# One nanobody, one beta strand edge: a walk through the substitutions

The target is the 41 kDa subunit of the Arp2/3 complex, from Rhabditida; the stretch used here may be one domain of it.

Target sequence: MVQASVSPPVPHWELGIGSIACHAWNKDRTQIAVSPSNNEIHIFEKSGDCWRSIHILTEHDLLITGIDWAPDTNRIVSCSHDKNAFVWTFDPKQGQWKPELVWIRTKSGSNLCKVVTKRK

Starting nanobody, numbered like the target, straight along the chain: QVQLVESGGGLVQAGGSLRLSCAASGFTGIIIYMWWYRQAPGKEREWVAAIAAATGTAWYADSVKGRFTISRDNAKNTVYLQMNSLKPEDTAVYYCNVAVSVSPTYNRYYWGQGTQVTVSA

The two are predicted to dock like this:
């Protein structure tokens, strides 16, 4: 079972956002994906002593309810109150994260991110 | 004023090597990604390699994998392309491209003017 951190590993004011609803670290902990209690996912990267948002992922329509970052494939999975889940893959040619809608057959439709994260 | 200065191009025989450099200056912000592209006469510009400035993670086009290595020196805001085992097909004008994070929600992209690489048979 994969779960979100009980507390954020970085205070929200260091990221310049009002809150952290959910987060996930990449494999090397050089980047963190964070939702500031809205429909966006921000990818932050540390530069010197400061964190900078270098990507904003905006495919969801409503509050993000879960984020996970698969260490082996470098894919991000996100879920939202909009009933959608996306898998995000980084496209180095454009320097952008690209979403793909995920349809997962489960007996429970809730916690799609947990189901996808558990399966990898 | 923003400047990207490419250097290291030239004429080389097939099987040879060249090292390209591109130094960026005069910008405000932090470089986050750097790229090399190339354009052969009569062809569209094509992507060659990319590097993430903070981590050094690199990506390559299939046509150059194993022969080309992208690297960077963050202190100098410089990206490099080491080109080994060069083939006539690698003949092109090579361009560097950088993405600069100006603010959390805004990136600017800058292109160099290019440096010629010619690989003779």
């Amino acid at each position: 079972m994969v779960q979100a951190s009980v507390s954020p590993p970085v205070p929200h004011w260091e990221l310049g956002i009002g809150s952290i609803a959910c987060h996930a670290w990449n494999k090397d902990r050089t980047q963190i994906a964070v939702s500031p209690s809205n429909n966006e996912i921000h990818i932050f990267e540390k530069s010197g002593d400061c964190w900078r948002s270098i990507h904003i992922l905006t495919e969801h329509d409503l509050l993000i309810t879960g984020i996970d970052w698969a260490p082996d494939t470098n894919r991000i999975v996100s879920c939202s109150h909009d009933k959608n889940a996306f898998v995000w893959t980084f496209d180095p040619k454009q320097g952008q994260w690209k979403p793909e809608l995920v349809w997962i057959r489960t007996k429970s439709g809730s916690n799609l991110c947990k189901v996808v994260t558990k399966r990898k | 004023q923003v400047q990207l200065v490419e250097s290291g191009g030239g004429l080389v025989q097939a099987g040879g090597s060249l090292r390209l450099s591109c130094a960026a200056s005069g910008f405000t912000g932090i470089i986050i990604y750097m790229w090399w592209y190339r354009q052969a006469p009569g062809k569209e510009r094509e992507w060659v390699a990319a590097i993430a400035a903070a981590t050094g993670t690199a990506w390559y086009a299939d046509s150059v994998k194993g022969r080309f290595t992208i690297s960077r020196d963050n202190a100098k805001n410089t990206v490099y392309l080491q080109m080994n085992s060069l083939k006539p097909e690698d003949t092109a004008v090579y361009y560097c491209n950088v993405a600069v994070s100006v603010s959390p929600t805004y990136n600017r992209y800058y292109w160099g003017q290019g440096t010629q690489v010619t690989v003779s048979a």

Every structure and every binding outcome in this talk is a computer estimate, drawn from predicted interfaces, and none of it has been measured.

## I32A with A54R

The first step makes two substitutions in the starting design, I32A in CDR1 and A54R in CDR2. The pair comes out far behind in the prediction, so the starting design remains the current lead. Before the change, the binder's Ile32 packs against the target's Ile54, and its Ala54 rests on the target's Glu45. Afterwards the model finds no placement it trusts, so there are no new contacts to read. Arginine opposite glutamate looks attractive on charge, yet it doesn't rescue the pair. One likely factor is that alanine is too small to cover Ile54 as isoleucine does, though the two changes can't be separated.

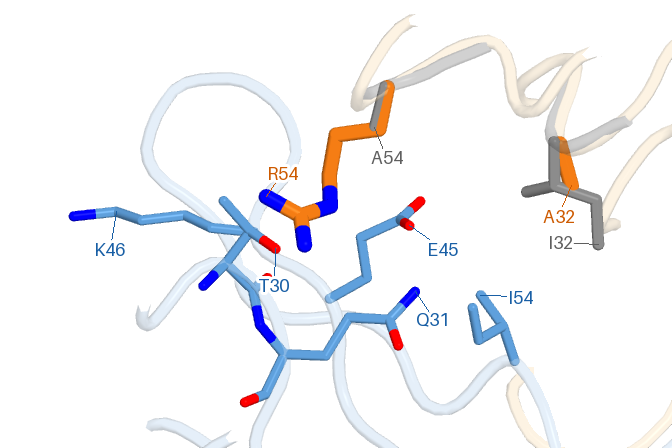
I32A and A54R, laid onto the earlier design's pose, with the old side chains in gray, the new ones in orange and the target's Thr30, Gln31, Glu45, Lys46 and Ile54 in blue. The close-ups each come from a single predicted structure, whose polar contacts are dashed; the text counts only contacts that most of the models share.

## Y33W with S103E

Next come Y33W in CDR1 and S103E in CDR3. The calculation strongly disfavors them together, and the current lead stays put. The binder's Tyr33 does two jobs: it hydrogen-bonds to the target's His55, and its ring packs against His55 and Phe90. Ser103 only grazes the target's Ser53. With both substitutions in place, the predicted complex loses its definition. Tryptophan keeps an aromatic ring but is bulkier and has no hydroxyl, which may be why it can't stand in for tyrosine. The new glutamate could share the blame.

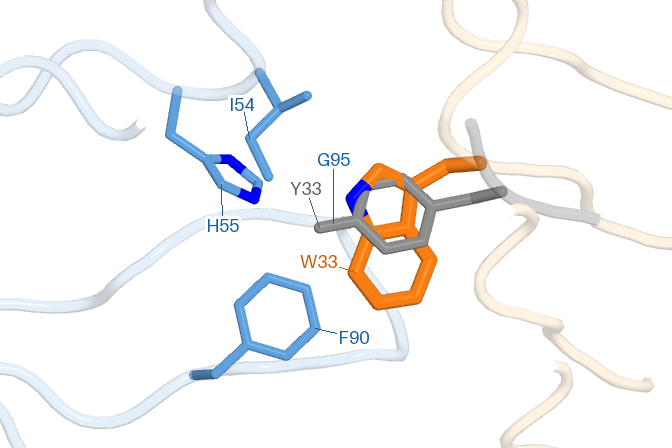
Y33W beside the target's Ile54, His55, Phe90 and Gly95.

## Y33S with N107V

This step puts Y33S in CDR1 together with N107V in CDR3. It lands far behind the current lead in the prediction and is not kept. Serine is the reverse experiment to tryptophan: it has a hydroxyl but no ring. The contacts at stake are again Tyr33's hydrogen bond to the target's His55 and its packing on His55 and Phe90, while Asn107 has only a light touch on the target's Ile54. No dependable pose comes back. The lost aromatic surface is a plausible reason, with the caveat that Asn107 changed too.

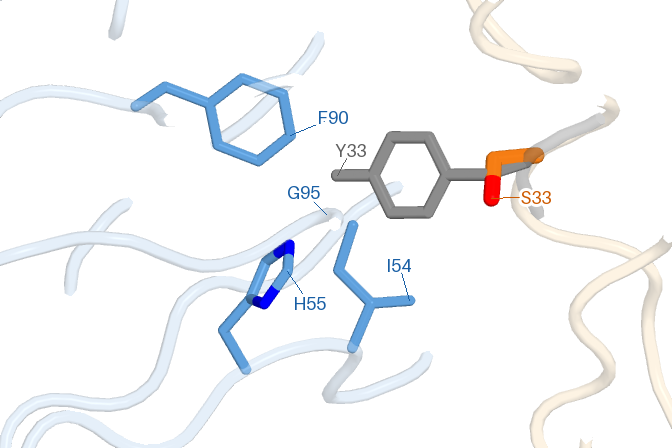
Y33S, laid onto the earlier design's pose, with the target's Ile54, His55, Phe90 and Gly95.

## Y33R

Now a single substitution, Y33R, with nothing else to confuse the reading. The calculation disfavors it by a wide margin, and the starting design is still the current lead. Tyr33's hydrogen bond to the target's His55, and its stacking against His55 and Phe90, give way to a model with no settled arrangement. Here the loss does belong to position 33. Arginine is long and can form hydrogen bonds, but it is charged and has no aromatic ring, so it probably suits the neighborhood of Phe90 poorly.

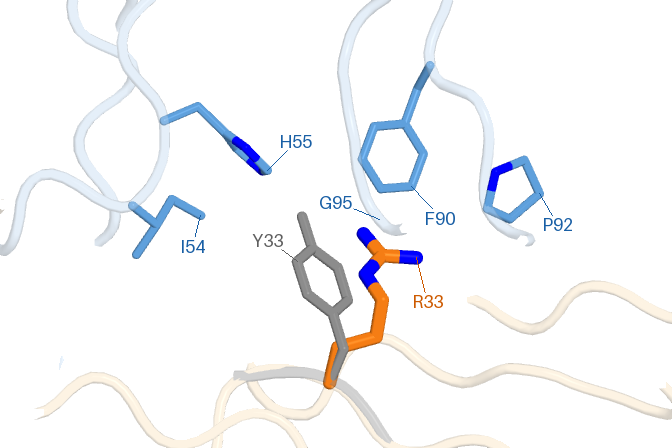
Y33R, laid onto the earlier design's pose, with the target's Ile54, His55, Phe90, Pro92 and Gly95.

## Y33Q with W59L

Two aromatic residues change at once in this step: Y33Q in CDR1 and W59L in CDR2. Far behind, says the prediction, and neither is carried forward. In the current lead, both residues lean on the target's Phe90, with Tyr33 also reaching His55 and Trp59 also covering Pro92. After the change, the interface can't be modeled with any confidence. Taking away both rings that cover Phe90 is the simplest explanation, but the step doesn't say how much each one matters.

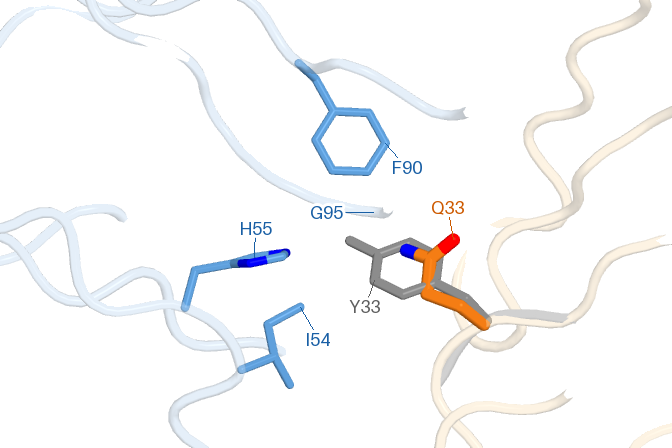
Y33Q, laid onto the earlier design's pose, with the target's Ile54, His55, Phe90 and Gly95.

## Y33W with T55M

Y33W returns, this time with T55M in CDR2 as its partner. The result is again much worse in the prediction, and the current lead holds. Thr55 packs on the target's Thr30, away from the pocket-like work of Tyr33 at His55 and Phe90. Once more the model offers no trustworthy pose. Tryptophan has now failed beside two different partners, which makes its size and missing hydroxyl a better suspect, though it has never been tested alone.

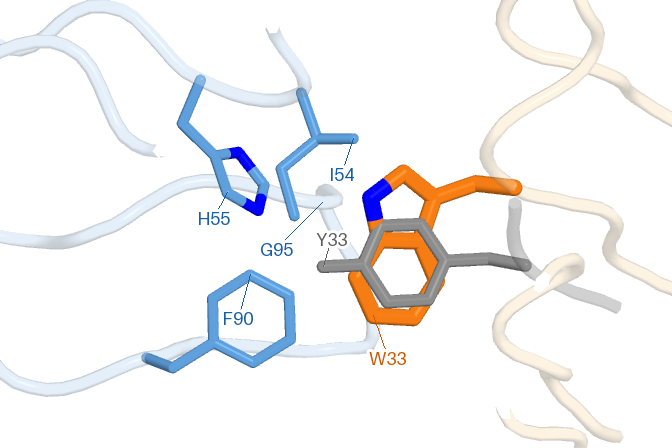
Y33W, with the target's Ile54, His55, Phe90 and Gly95.

## A54V with Y109H

This step leaves position 33 alone and makes A54V in CDR2 and Y109H in CDR3. The pair comes out ahead in the prediction, so both substitutions are carried forward and the current lead now has Val54 and His109. Val54 packs on the target's Glu45, just as Ala54 did. His109 has no steady contact, where Tyr109 had brushed the target's Gln94, and the backbone hydrogen bond from the binder's Pro104 to the target's Ser53 disappears. On paper, then, contacts are lost. Valine's larger greasy surface against Glu45 may help, but the contact list doesn't really explain the gain.

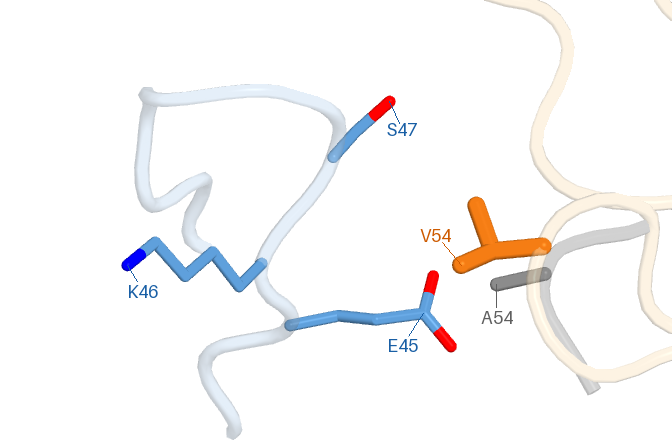
A54V, with the target's Glu45, Lys46 and Ser47.

## Y33R on the new lead

Y33R is tried again, alone, now on the design with Val54 and His109. It is heavily disfavored by the calculation, as before, and is dropped. Tyr33 was still holding its hydrogen bond to the target's His55 and its packing on His55 and Phe90, and the arginine version gives no reliable pose. The improved background doesn't make room for it. A charged side chain without a ring remains the likely mismatch.

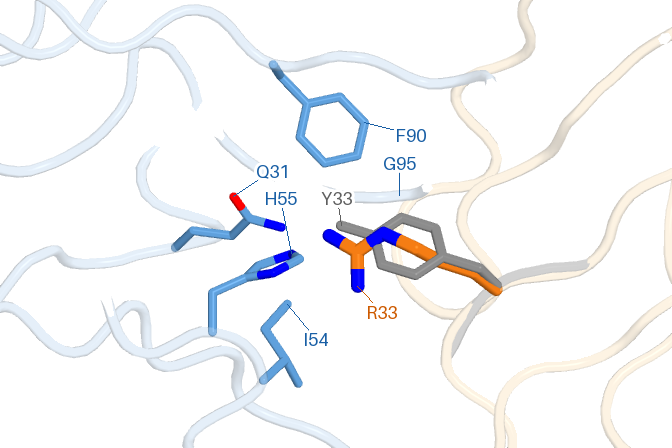
Y33R, laid onto the earlier design's pose, with the target's Gln31, Ile54, His55, Phe90 and Gly95.

## Y33N with V54T

Here Y33N in CDR1 is paired with V54T in CDR2. The prediction puts the design far behind, and the current lead keeps Tyr33 and Val54. Asparagine is polar but small and ringless, so it probably can't replace the tyrosine's cover over the target's His55 and Phe90. Threonine is close to valine in size but more polar, and its effect against the target's Glu45 can't be judged, because the combined model has no confident interface to inspect.

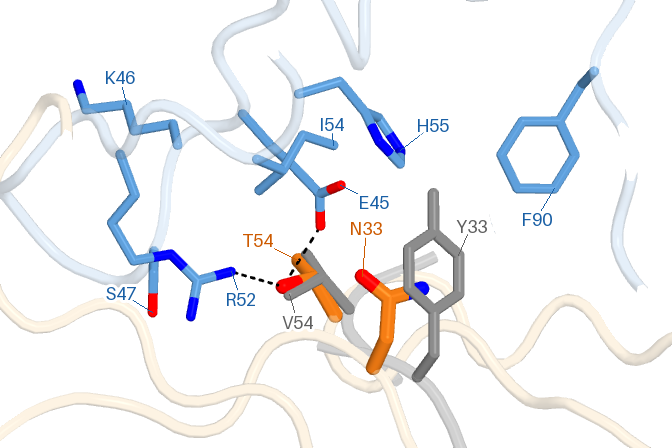
Y33N and V54T, with the target's Glu45, Lys46, Ser47, Arg52, Ile54, His55 and Phe90.

## V54Y with T55Q

Two neighbors in CDR2 change together: V54Y and T55Q. The outcome is level with the current lead, so neither is adopted. The contacts, however, look richer. Tyr54 packs on the target's Glu45 and Ser47 and hydrogen-bonds to Ser47, Gln55 forms a hydrogen bond with the target's Gln31, and the binder's Tyr33 now also touches Gly95. Why this adds nothing to the predicted binding isn't visible in the contacts. Polar bonds at an interface often cost about as much in lost water as they return, which may be the case here.

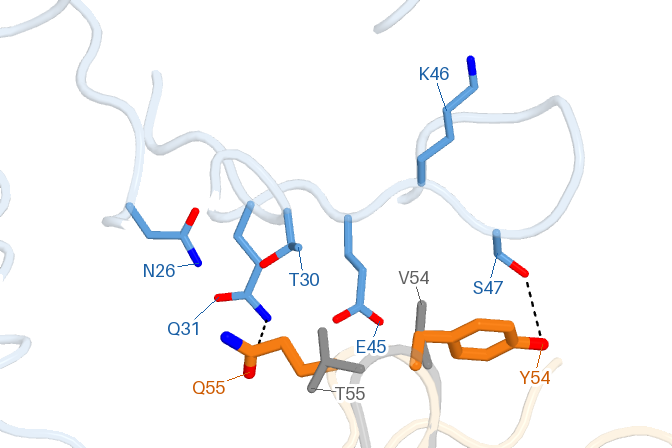
V54Y and T55Q, with the target's Asn26, Thr30, Gln31, Glu45, Lys46 and Ser47.

## T105G

One substitution in CDR3, T105G, is tested by itself. It is favored by the calculation and joins the current lead. Thr105 had packed on the target's Ile56. Gly105 gives up that side-chain contact, and in its place the binder's backbone hydrogen-bonds to the backbone of the target's Ser53. Nearby, the binder's Ser101 now packs on the target's Arg52. With no side chain, glycine is small and flexible, which may let the loop come close enough for this backbone pairing.

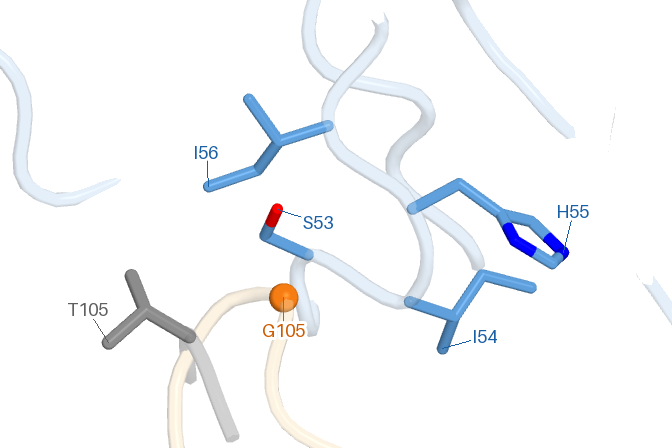
T105G, with the target's Ser53, Ile54, His55 and Ile56.

## I32Y with W35M

Back in CDR1, this step combines I32Y and W35M. It comes out behind in the prediction, plainly though not drastically, and both are left out. Tyr32 keeps hold of the target's Ile54 and adds Arg52. Met35 still packs on the target's Lys93, but the side-chain hydrogen bonds that Trp35 made to the backbone of Pro92 and Lys93 are gone, as is its packing on Gly95. Several contacts appear elsewhere, including one from His109 to the backbone of Gln94, and Ser101 lets go of Arg52. Methionine's side chain can't replace those hydrogen bonds, a probable cause, although I32Y isn't cleared.

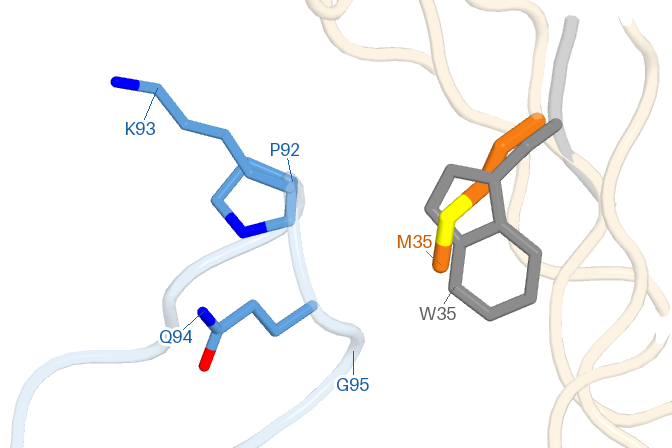
W35M, with the target's Pro92, Lys93, Gln94 and Gly95.

## I32R with Y33H

Two adjacent CDR1 residues change here, I32R and Y33H. The prediction places the pair far behind, and the current lead is untouched. Ile32 had packed on the target's Ile54, while Tyr33 held His55, Phe90 and Gly95. Neither new side chain can be placed with confidence. Arg32 would bring a positive charge to greasy Ile54, with the target's own Arg52 close by, so repulsion is a reasonable guess. Histidine, a smaller ring than tyrosine, may contribute as well.

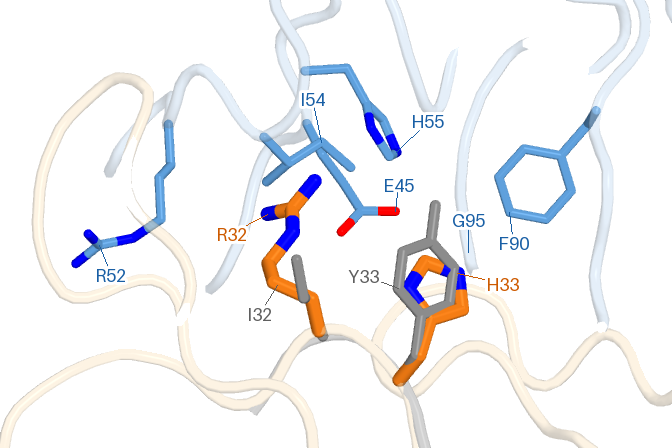
I32R and Y33H, laid onto the earlier design's pose, with the target's Glu45, Arg52, Ile54, His55, Phe90 and Gly95.

## I30P with S101L

This step joins I30P in CDR1 to S101L in CDR3. Together they come out ahead in the prediction, and both enter the current lead. Pro30 packs on the target's Arg52, as Ile30 did. Ser101 had touched Arg52 and bonded to it through the binder's backbone; Leu101 trades that hydrogen bond for packing on both Arg52 and Ile54. The extra greasy contact with Ile54 is a sensible explanation, but the proline was never tested apart from it.

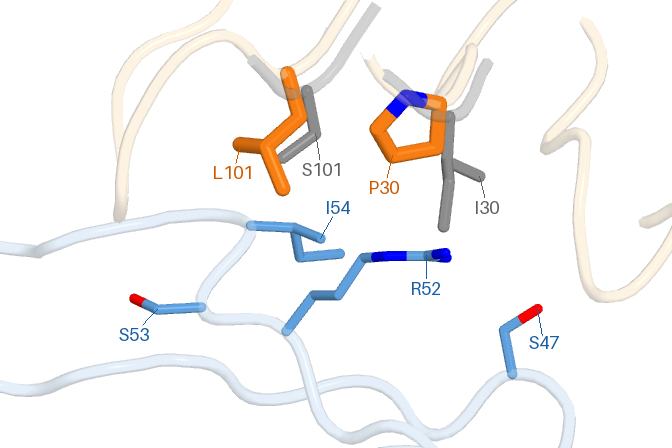
I30P and S101L, with the target's Ser47, Arg52, Ser53 and Ile54.

## H109K

H109K in CDR3 is made alone. The prediction barely moves, so His109 stays. Lys109 gains a side-chain hydrogen bond to the backbone of the target's Gln94, where His109 made only slight contact. The binder's Tyr106 also picks up packing on Ile56, while Asn107 loses its hydrogen bond to the backbone of Ile54. The new lysine bond seems to be worth little, perhaps because a flexible, charged side chain gives up water to make it.

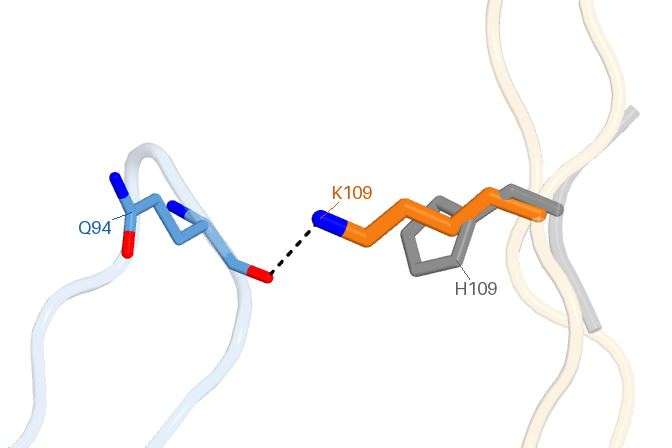
H109K, with the target's Gln94.

## I32V with H109K

The same lysine comes back with a partner, I32V in CDR1. Again there is no real difference from the current lead, and neither substitution is kept. Val32 packs on the target's Ile54 as Ile32 does, and Lys109 again bonds to the backbone of Gln94. Valine is only slightly smaller than isoleucine and just as greasy, which fits the unchanged result.

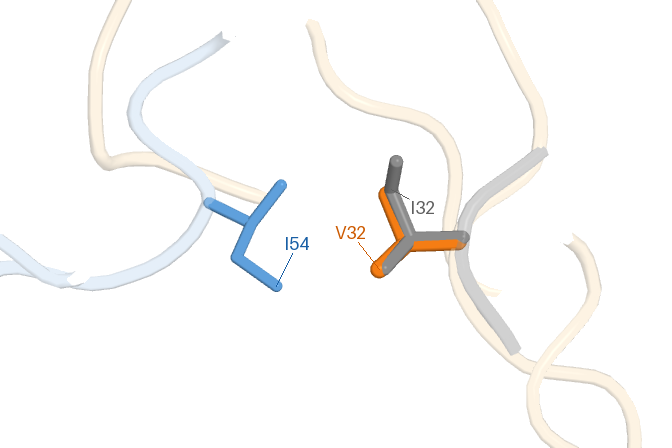
I32V, with the target's Ile54.

## I32V with S103G

I32V appears once more, now with S103G in CDR3. The calculation rates the design on a par with the current lead, which therefore stands. Val32 keeps its place on the target's Ile54, and Gly103 skims the target's Ser53 as lightly as Ser103 did. With so little contact at 103 to begin with, there is probably little there to lose.

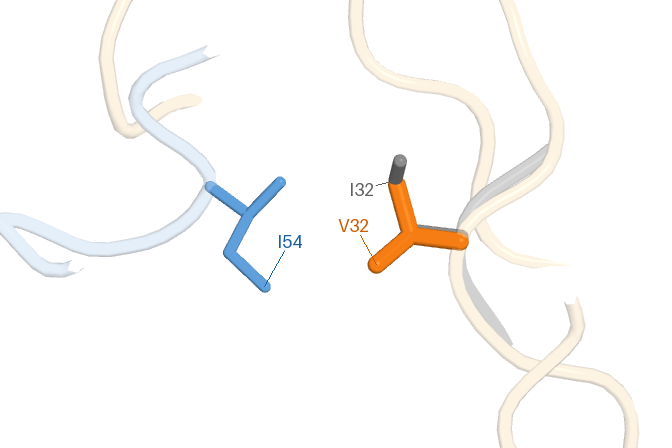
I32V, with the target's Ile54.

## The design that stands at the end

The best design is the one reached with I30P and S101L. It differs from the start by I30P, A54V, S101L, T105G and Y109H, and its predicted binding is far better than the starting design's.

Final sequence: QVQLVESGGGLVQAGGSLRLSCAASGFTGPIIYMWWYRQAPGKEREWVAAIAAVTGTAWYADSVKGRFTISRDNAKNTVYLQMNSLKPEDTAVYYCNVAVLVSPGYNRHYWGQGTQVTVSA

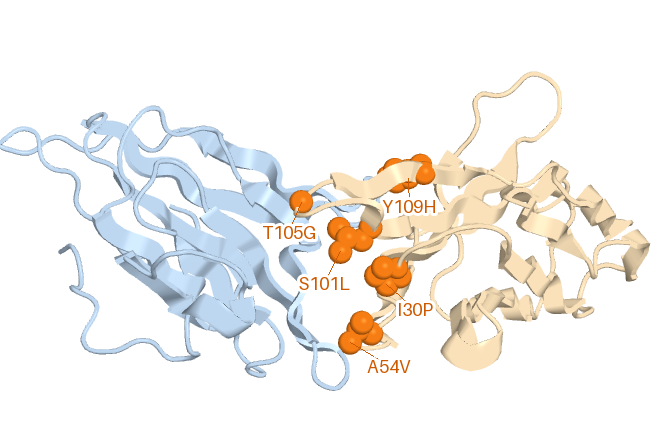
The whole final complex, with the target in pale blue, the binder in pale orange and the side chains that differ from the start as orange spheres.

## What this target wants from a binder

The predictions favor keeping Tyr33 above all. It pairs a hydrogen bond to the target's His55 with aromatic packing on His55 and Phe90, and no replacement tried there holds up. Arginine fails on its own, twice; tryptophan, serine, glutamine, asparagine and histidine fail only in company, so their verdicts are less certain.

At position 32, facing the target's Ile54, a medium-sized greasy side chain is favored: isoleucine and valine look interchangeable. Alanine and arginine sit in designs that fail badly, each with a second change. Leu101 appears to add to the same greasy patch, alongside Pro30 on Arg52, though those two were only tested together.

Around the target's Pro92 and Lys93, the models favor tryptophan at 35, whose side chain can both pack and hydrogen-bond to the backbone. Trp59, over Phe90 and Pro92, looks worth keeping too, though its one replacement came with a change at 33.

In CDR3, glycine at 105 has the clearest support, as a lone change that brings backbone pairing with Ser53. At 54, valine against Glu45 is a good choice, and tyrosine with a changed neighbor does about as well. Position 109 tolerates histidine or lysine.

What the predictions advise against is charge at 33, probably charge at 32, and counting contacts as if each were a gain: several added hydrogen bonds here leave the predicted binding where it was.